Target, an RsiG-like domain-containing protein: MVEIADPSSMSMVELRNTRAELQQQEDVISFVRRMAQGRCDLARGEQRRRSDGTPASGISVSDIKSAFGQEHGGGSSRPPRETNISADHELVVELEKLCERVGFGELRTLDDSALDAAVIEIEKFEAARSLERKSLFAKIDALTAELVRRYKDGGANIDSLLTD

Starting nanobody (VHH), numbered sequentially along the chain: QVQLQESGGGLVQPGGSLRLSCAASGFTIDDYDMYWVRQAPEKGLEWVSVISQYTGKTVYADSVKGRFTVSRDNAKNTLYLQMNSLKPEDAAQYYCAKPKNAGIFDDLDVRGQGTQVTVSS

In silico complex, binder last:
């Protein structure tokens, strides 16, 4: 659990910079979380193909839509901000390594036990990112609340906050 | 292109209610902290409220706290301001705004023509 300093003890520059840094971290986490969700959906789709007993003639369009549309739980699907997220980012690398370890690139060749384990491991990765994302939301909101408080208390000229 | 269209203003008696709307196009309101500001005749702009893009948490100016409620409808891409127990000092042109840069409070970018709220008996 990552702690930030009490916002009331920060300078205006510290508040703005910290908030921007956390927003950037949130963008990465949201991107990686979506990657994990999509991969988990593909692995779950293979599980469903096997449980249906269908011959290996392919995945139907209906099955793909069902796996993506119904298995994404609640919450906003807000797209991340336009940011360049590097393939070298540590969380992207971590997800790729996880997928290699569980054999994600060869889903159809995994036995049932290995496929189930792959789904569980990708779900765990996604759940960790979801928790981090929620924590970042709370921290960003706390910094925003302090910024608003200072503008109210300081009698800031709000005219400079709007473009003509 | 980014646009904001305010509506819902009008003449109301003291103690009355109005609901303002801000229809957004060219961007998704859920991607920004969204603001209401107002301007009375011969006065500067006054901040009214903000709703967080992250949690939907709301913050209000002390002069309106307990009387005004900001909300949004993401399906309609529309921001609302419910104004109850209106006072003569609430009379103003009301604007919605978004930050120029996502997440930077002190650099509000876009506003529409506003909508006029008049409070008189």
């Amino acid at each position: 659990m990552v702690e930030i300093a009490d916002p009331s003890s920060m300078s205006m520059v510290e508040l703005r910079n910290t908030r921007a840094e956390l927003q950037q971290q949130e963008d990465v986490i949201s991107f990686v979380r979506r990657m994990a969700q999509g991969r988990c959906d593909l692995a779950r789709g293979e599980q469903r193909r096997r449980s249906d007993g269908t011959p290996a003639s392919g995945i139907s369009v209906s099955d793909i839509k069902s796996a993506f549309g119904q298995e994404h739980g609640g919450g906003s699907s807000r797209p991340p901000r336009e940011t360049n997220i590097s393939a070298d980012h540590e969380l992207v690398v971590e997800l790729e390594k996880l997928c290699e370890r569980v054999g994600f690139g060869e889903l159809r060749t995994l036995d049932d036990s290995a496929l189930d384990a792959a789904v569980i491991e990708i779900e765990k990765f996604e759940a960790a990112r979801s928790l981090e994302r929620k924590s970042l939301f709370a921290k960003i909101d706390a910094l925003t609340a302090e910024l608003v408080r200072r503008y109210k208390d300081g009698g800031a000229n709000i005219d400079s906050l709007l473009t003509d | 292109q980014v646009q904001l269209q305010e509506s819902g203003g009008g003449l109301v008696q003291p103690g009355g209610s109005l609901r303002l709307s801000c229809a957004a196009s060219g961007f998704t309101i859920d991607d920004y902290d969204m603001y209401w500001v107002r301007q009375a005749p011969e006065k500067g702009l006054e901040w009214v409220s903000v709703i967080s893009q992250y949690t939907g948490k709301t913050v209000y100016a002390d002069s309106v706290k307990g009387r005004f409620t900001v909300s949004r409808d993401n399906a309609k891409n529309t921001l609302y301001l419910q104004m109850n127990s209106l006072k003569p000092e609430d009379a103003a042109q009301y604007y919605c705004a978004k930050p120029k840069n996502a997440g930077i409070f002190d650099d509000l970018d876009v506003r529409g023509q506003g909508t006029q709220v008049t409070v008189s008996s």

All structures and binding effects described here are computed predictions, not experimental measurements.

## Candidate 1: D33Q

In predicted binding, the D33Q variant is impaired. In the starting design, Asp33 of the binder's CDR1 forms a salt bridge with target Arg19. Glutamine removes the charge and lengthens the side chain by one carbon. The variant cannot be placed reliably on the target, so its contacts do not show which difference matters. The starting sequence remains the working design.

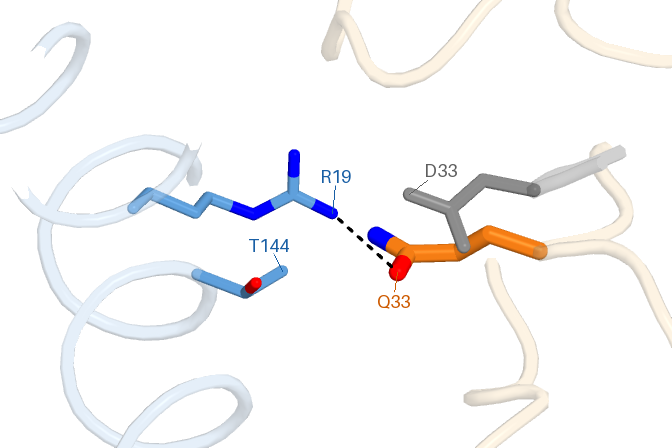
D33Q beside target Arg19 and Thr144, with the old side chain in gray, the new one in orange and target residues in blue. The close-ups each come from a single predicted structure, whose polar contacts are dashed; some don't hold up in repeat predictions, and the text doesn't count them.

## Candidate 2: Y54Q

Modeling suggests that, upon Y54Q, the binder suffers a large loss of affinity. Tyr54 in CDR2 hydrogen-bonds to target Gln23 and lies against Gln23, Glu26, Phe137 and Ile140. No dependable bound arrangement emerges for the variant. Glutamine can form hydrogen bonds, but it probably cannot replace a broad aromatic ring on this partly hydrophobic surface. Tyr54 is kept.

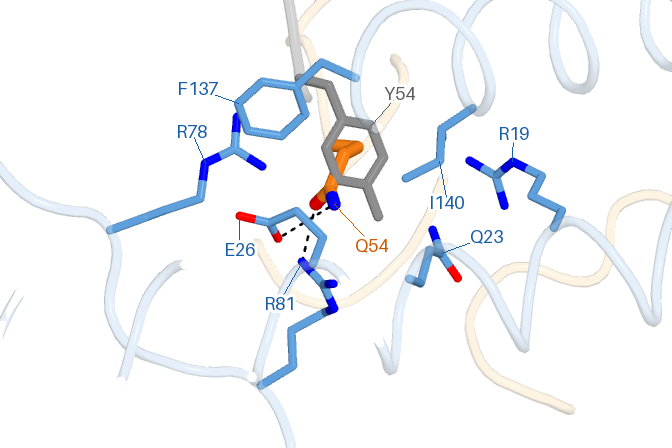
Y54Q with target residues including Gln23, Glu26, Phe137 and Ile140.

## Candidate 3: A102G

For A102G, the predicted verdict is a gain in binding. Ala102 in CDR3 rests against target Arg81, whereas Gly102 makes backbone hydrogen bonds to target Arg19 and Gln23. Glycine's small size and conformational freedom may let the loop bring its backbone to these polar side chains. Elsewhere, binder Leu108 loses its contact with target Leu162. A102G enters the working design.

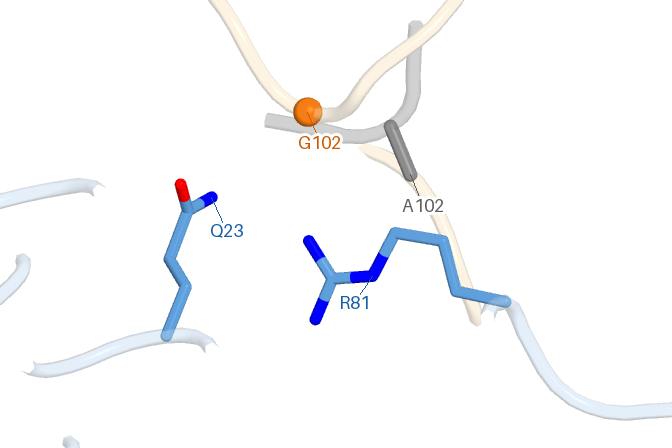
A102G with target Gln23 and Arg81.

## Candidate 4: Y54F

Built from the working design, the Y54F variant is predicted to be much the weaker binder. Tyr54 here hydrogen-bonds to target Gln23 and Arg81 while contacting Glu26, Phe137 and Ile140. Phenylalanine lacks only the hydroxyl, yet the variant's position on the target becomes uncertain. This suggests that the hydroxyl helps anchor the ring. The mutation is not retained.

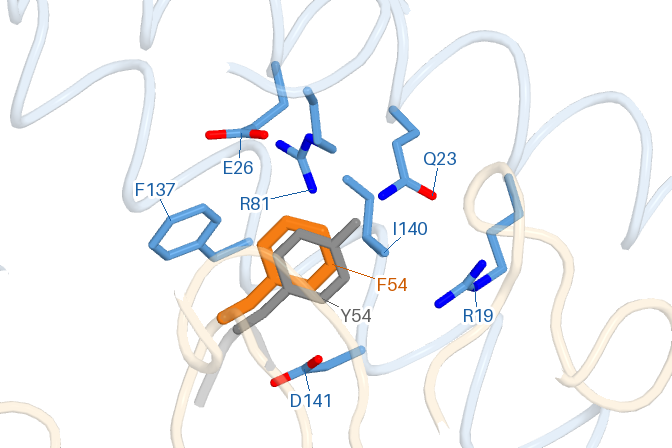
Y54F with target residues including Gln23, Glu26, Arg81, Phe137 and Ile140.

## Candidate 5: F27Y

Computed binding after F27Y is about on par with that of the working design. Neither residue at this CDR1 position touches the target consistently, which may explain why an added hydroxyl matters little. Elsewhere, binder Trp47 gains contact with target Tyr151, and binder Tyr54 loses its hydrogen bond to target Arg81. Phe27 stays.

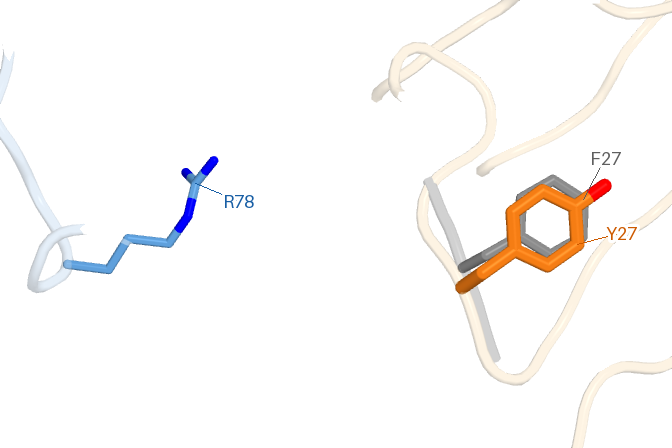
F27Y with target Arg78.

## Candidate 6: I104W

Introduced into the working design, I104W produces a predicted loss in binding. Ile104 in CDR3 sits against target Thr144 and Leu147. Tryptophan keeps both contacts and also reaches Val148, so the contacts alone do not explain the loss. The bulky indole may be difficult to accommodate against this helix. The working design is unchanged.

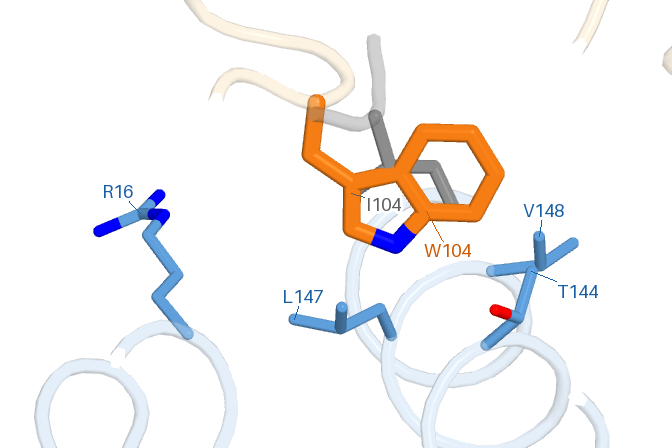
I104W with target Arg16, Thr144, Leu147 and Val148.

## Candidate 7: I104T

In predicted binding, the I104T variant is improved. Threonine keeps the contact with target Leu147 but gives up the one with Thr144. Nearby, binder Asp106 now lies against target Tyr151 and hydrogen-bonds to it, while binder Val59 loses contact with target Val148. Threonine is branched like isoleucine but smaller and more polar. Together with the tryptophan result, this suggests that CDR3 settles better with less bulk here. I104T joins A102G in the working design.

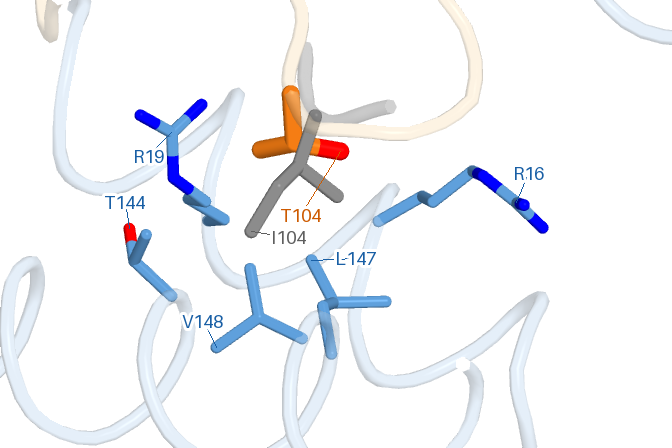
I104T with target residues including Arg19, Thr144 and Leu147.

## Candidate 8: S52Y

Modeling suggests that affinity falls sharply upon S52Y. Ser52 in CDR2 hydrogen-bonds to target Asp141, and the tyrosine variant yields no trustworthy complex. Tyrosine also has a hydroxyl, but carries it much farther from the backbone, on a ring that probably crowds the target helix. Ser52 is kept.

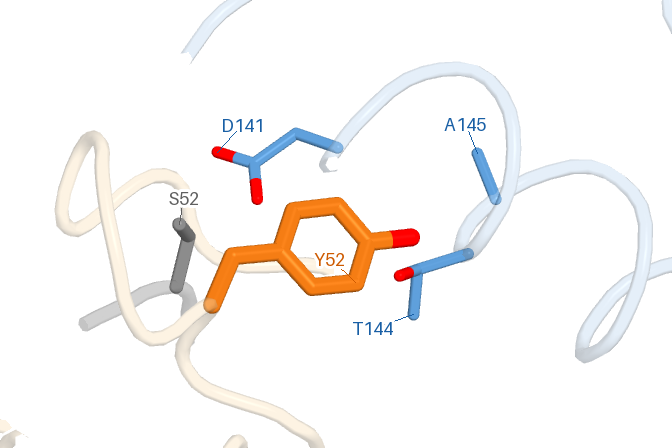
S52Y with target Asp141, Thr144 and Ala145.

## Candidate 9: F105I

For F105I, the computed verdict is a gain in binding. Phe105 in CDR3 contacts target Val148, Tyr151 and Ile158, and isoleucine keeps the first two. Binder Val59 regains target Val148, and the backbone of binder Gly103 hydrogen-bonds to target Arg19. In exchange, binder Trp47 loses contact with target Lys152, and binder Tyr54 and Asp106 lose their respective hydrogen bonds to target Arg81 and Tyr151. These mixed changes offer no single explanation, though a smaller hydrophobic side chain may seat the loop better. F105I is carried forward with A102G and I104T.

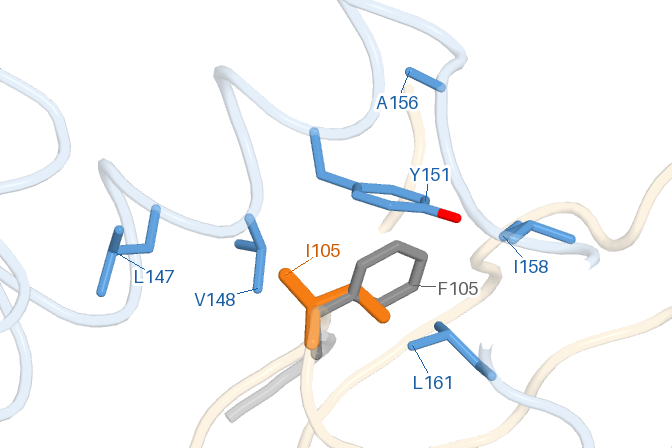
F105I with target residues including Val148, Tyr151 and Ile158.

## Candidate 10: Y54N

Built from the updated working design, the Y54N variant is expected to bind far more weakly. Asparagine touches only target Phe137, losing the hydrogen bond to Gln23 and the packing against Glu26 and Ile140. It appears too short to span this site. Binder Thr55 also parts from target Phe137, and binder Gly103 from target Arg19. A new contact between binder Arg111 and target Thr163 does not compensate, and Tyr54 stays.

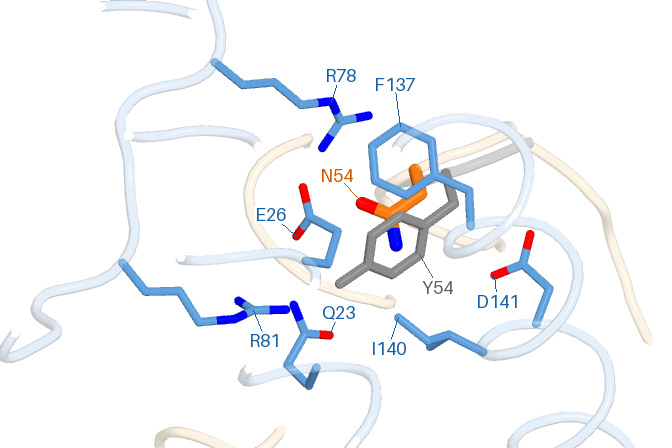
Y54N with target residues including Gln23, Glu26, Phe137 and Ile140.

## Candidate 11: I105M

Predicted binding after I105M is roughly level with that of the working design. Methionine retains target Tyr151 but not Val148, and binder Thr104 loses contact with target Leu147. These losses carry no evident cost, perhaps because a flexible hydrophobic side chain against Tyr151 is sufficient. Ile105 is retained.

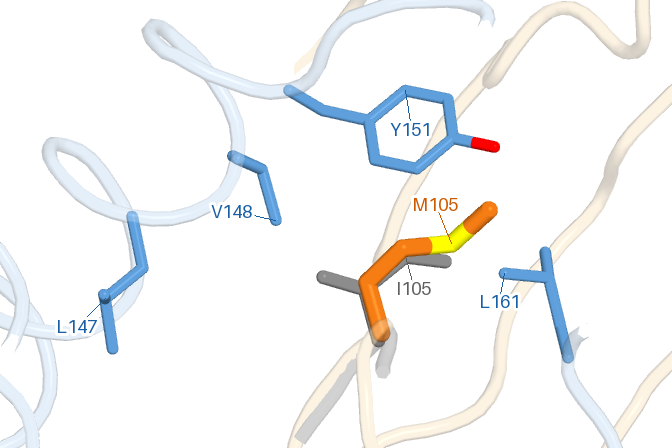
I105M with target Leu147, Val148, Tyr151 and Leu161.

## Candidate 12: D33N

Introduced into the working design, D33N produces essentially no net change in modeled binding. The salt bridge to target Arg19 disappears, and asparagine only grazes Arg19 and Thr144. Binder Val59 loses target Val148, while binder Arg111 gains a possibly compensating salt bridge to target Asp159. The charge at position 33 thus seems dispensable here. The D33Q penalty may reflect side-chain length, although that variant also has a different CDR3. Asp33 is kept.

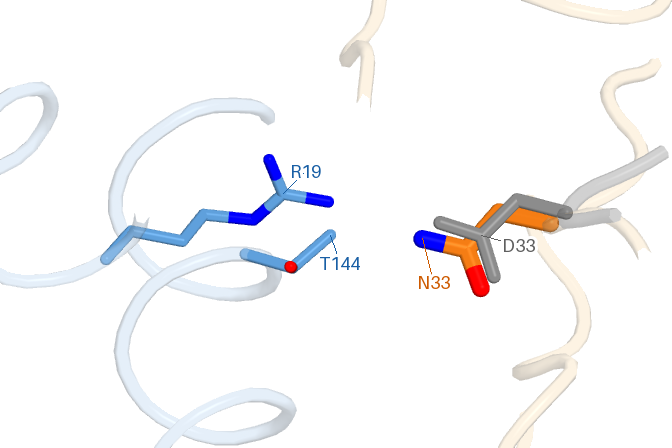
D33N with target Arg19 and Thr144.

## Candidate 13: D30S

In predicted binding, the D30S variant is about unchanged. Neither aspartate nor serine at this CDR1 position makes a lasting contact with the target, so removing the charge plausibly leaves the interface undisturbed. The working design keeps Asp30.

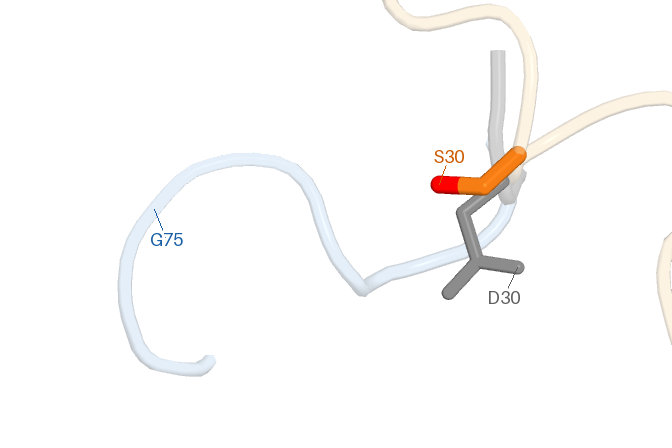
D30S with target Gly75.

## Candidate 14: T55N

Modeling suggests that, upon T55N, the binder loses affinity. Thr55 in CDR2 fits against target Phe137 and Asp141 and hydrogen-bonds to the latter. Asparagine preserves the hydrogen bond and the Phe137 contact but not the packing against Asp141. Binder Tyr54 regains its hydrogen bond to target Arg81 without offsetting the loss. Threonine's compact, branched shape therefore seems to matter alongside its polarity, and Thr55 stays.

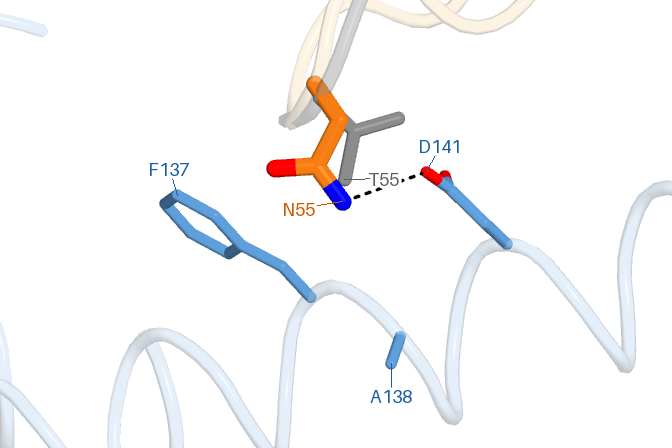
T55N with target Phe137, Ala138 and Asp141.

## Candidate 15: Y54F in a new background

For Y54F, now in a design that also carries I104T and F105I, the predicted verdict is a loss, though a smaller one than in candidate 4. Phenylalanine stays against target Phe137 and Ile140 but loses the Gln23 hydrogen bond and the Glu26 contact. Binder Gly103 loses its backbone hydrogen bond to target Arg19, while binder Asp31 and Tyr32 gain contact with target Pro79. The ring apparently serves the hydrophobic side of this site and the hydroxyl its polar side. Tyr54 is retained.

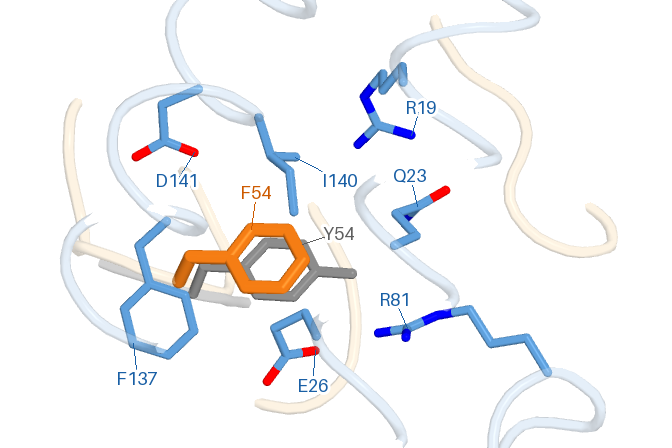
Y54F with target residues including Gln23, Glu26, Phe137 and Ile140.

## Final design

The best design of the series carries A102G, I104T and F105I. It is predicted to bind far better than the starting design, and its interface is modeled with moderate confidence.

Final sequence: QVQLQESGGGLVQPGGSLRLSCAASGFTIDDYDMYWVRQAPEKGLEWVSVISQYTGKTVYADSVKGRFTVSRDNAKNTLYLQMNSLKPEDAAQYYCAKPKNGGTIDDLDVRGQGTQVTVSS

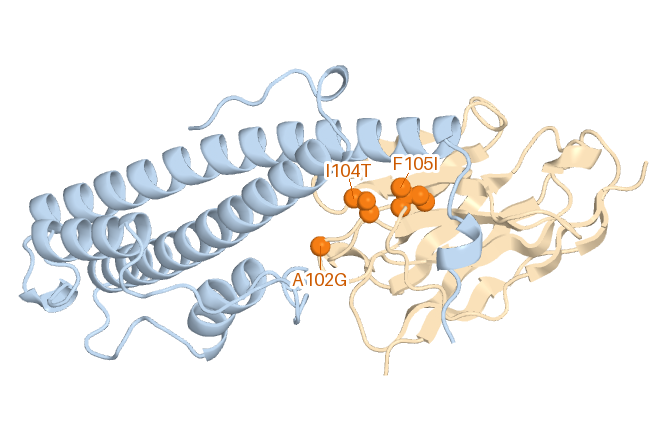
The final complex, with the target in pale blue, the binder in pale orange and the side chains that differ from the start as orange spheres.

## What the predictions favor

In CDR2, the predictions most strongly favor Tyr54, which links target Gln23 and Glu26 to the hydrophobic Phe137 and Ile140. Neither a plain ring nor an amide replaces it. Beside it, small hydroxyl-bearing Ser52 and Thr55 suit target Asp141, and tyrosine at 52 or asparagine at 55 is best avoided.

In CDR3, they favor modest size: glycine at 102, whose backbone joins that of Gly103 in engaging target Arg19; threonine rather than isoleucine or tryptophan at 104, against target Leu147; and isoleucine or methionine rather than phenylalanine at 105, against target Tyr151. Binder Asp106 pairs with target Arg16, although no candidate tests its importance.

CDR1 is more permissive. Position 33, facing target Arg19, accepts aspartate or asparagine, while glutamine is disfavored in the one background examined. Positions 27 and 30 tolerate the mutations tried. Overall, the predictions favor keeping both the ring and the hydroxyl of Tyr54, using compact residues at 102, 104 and 105, and avoiding large aromatic side chains at 52 and 104.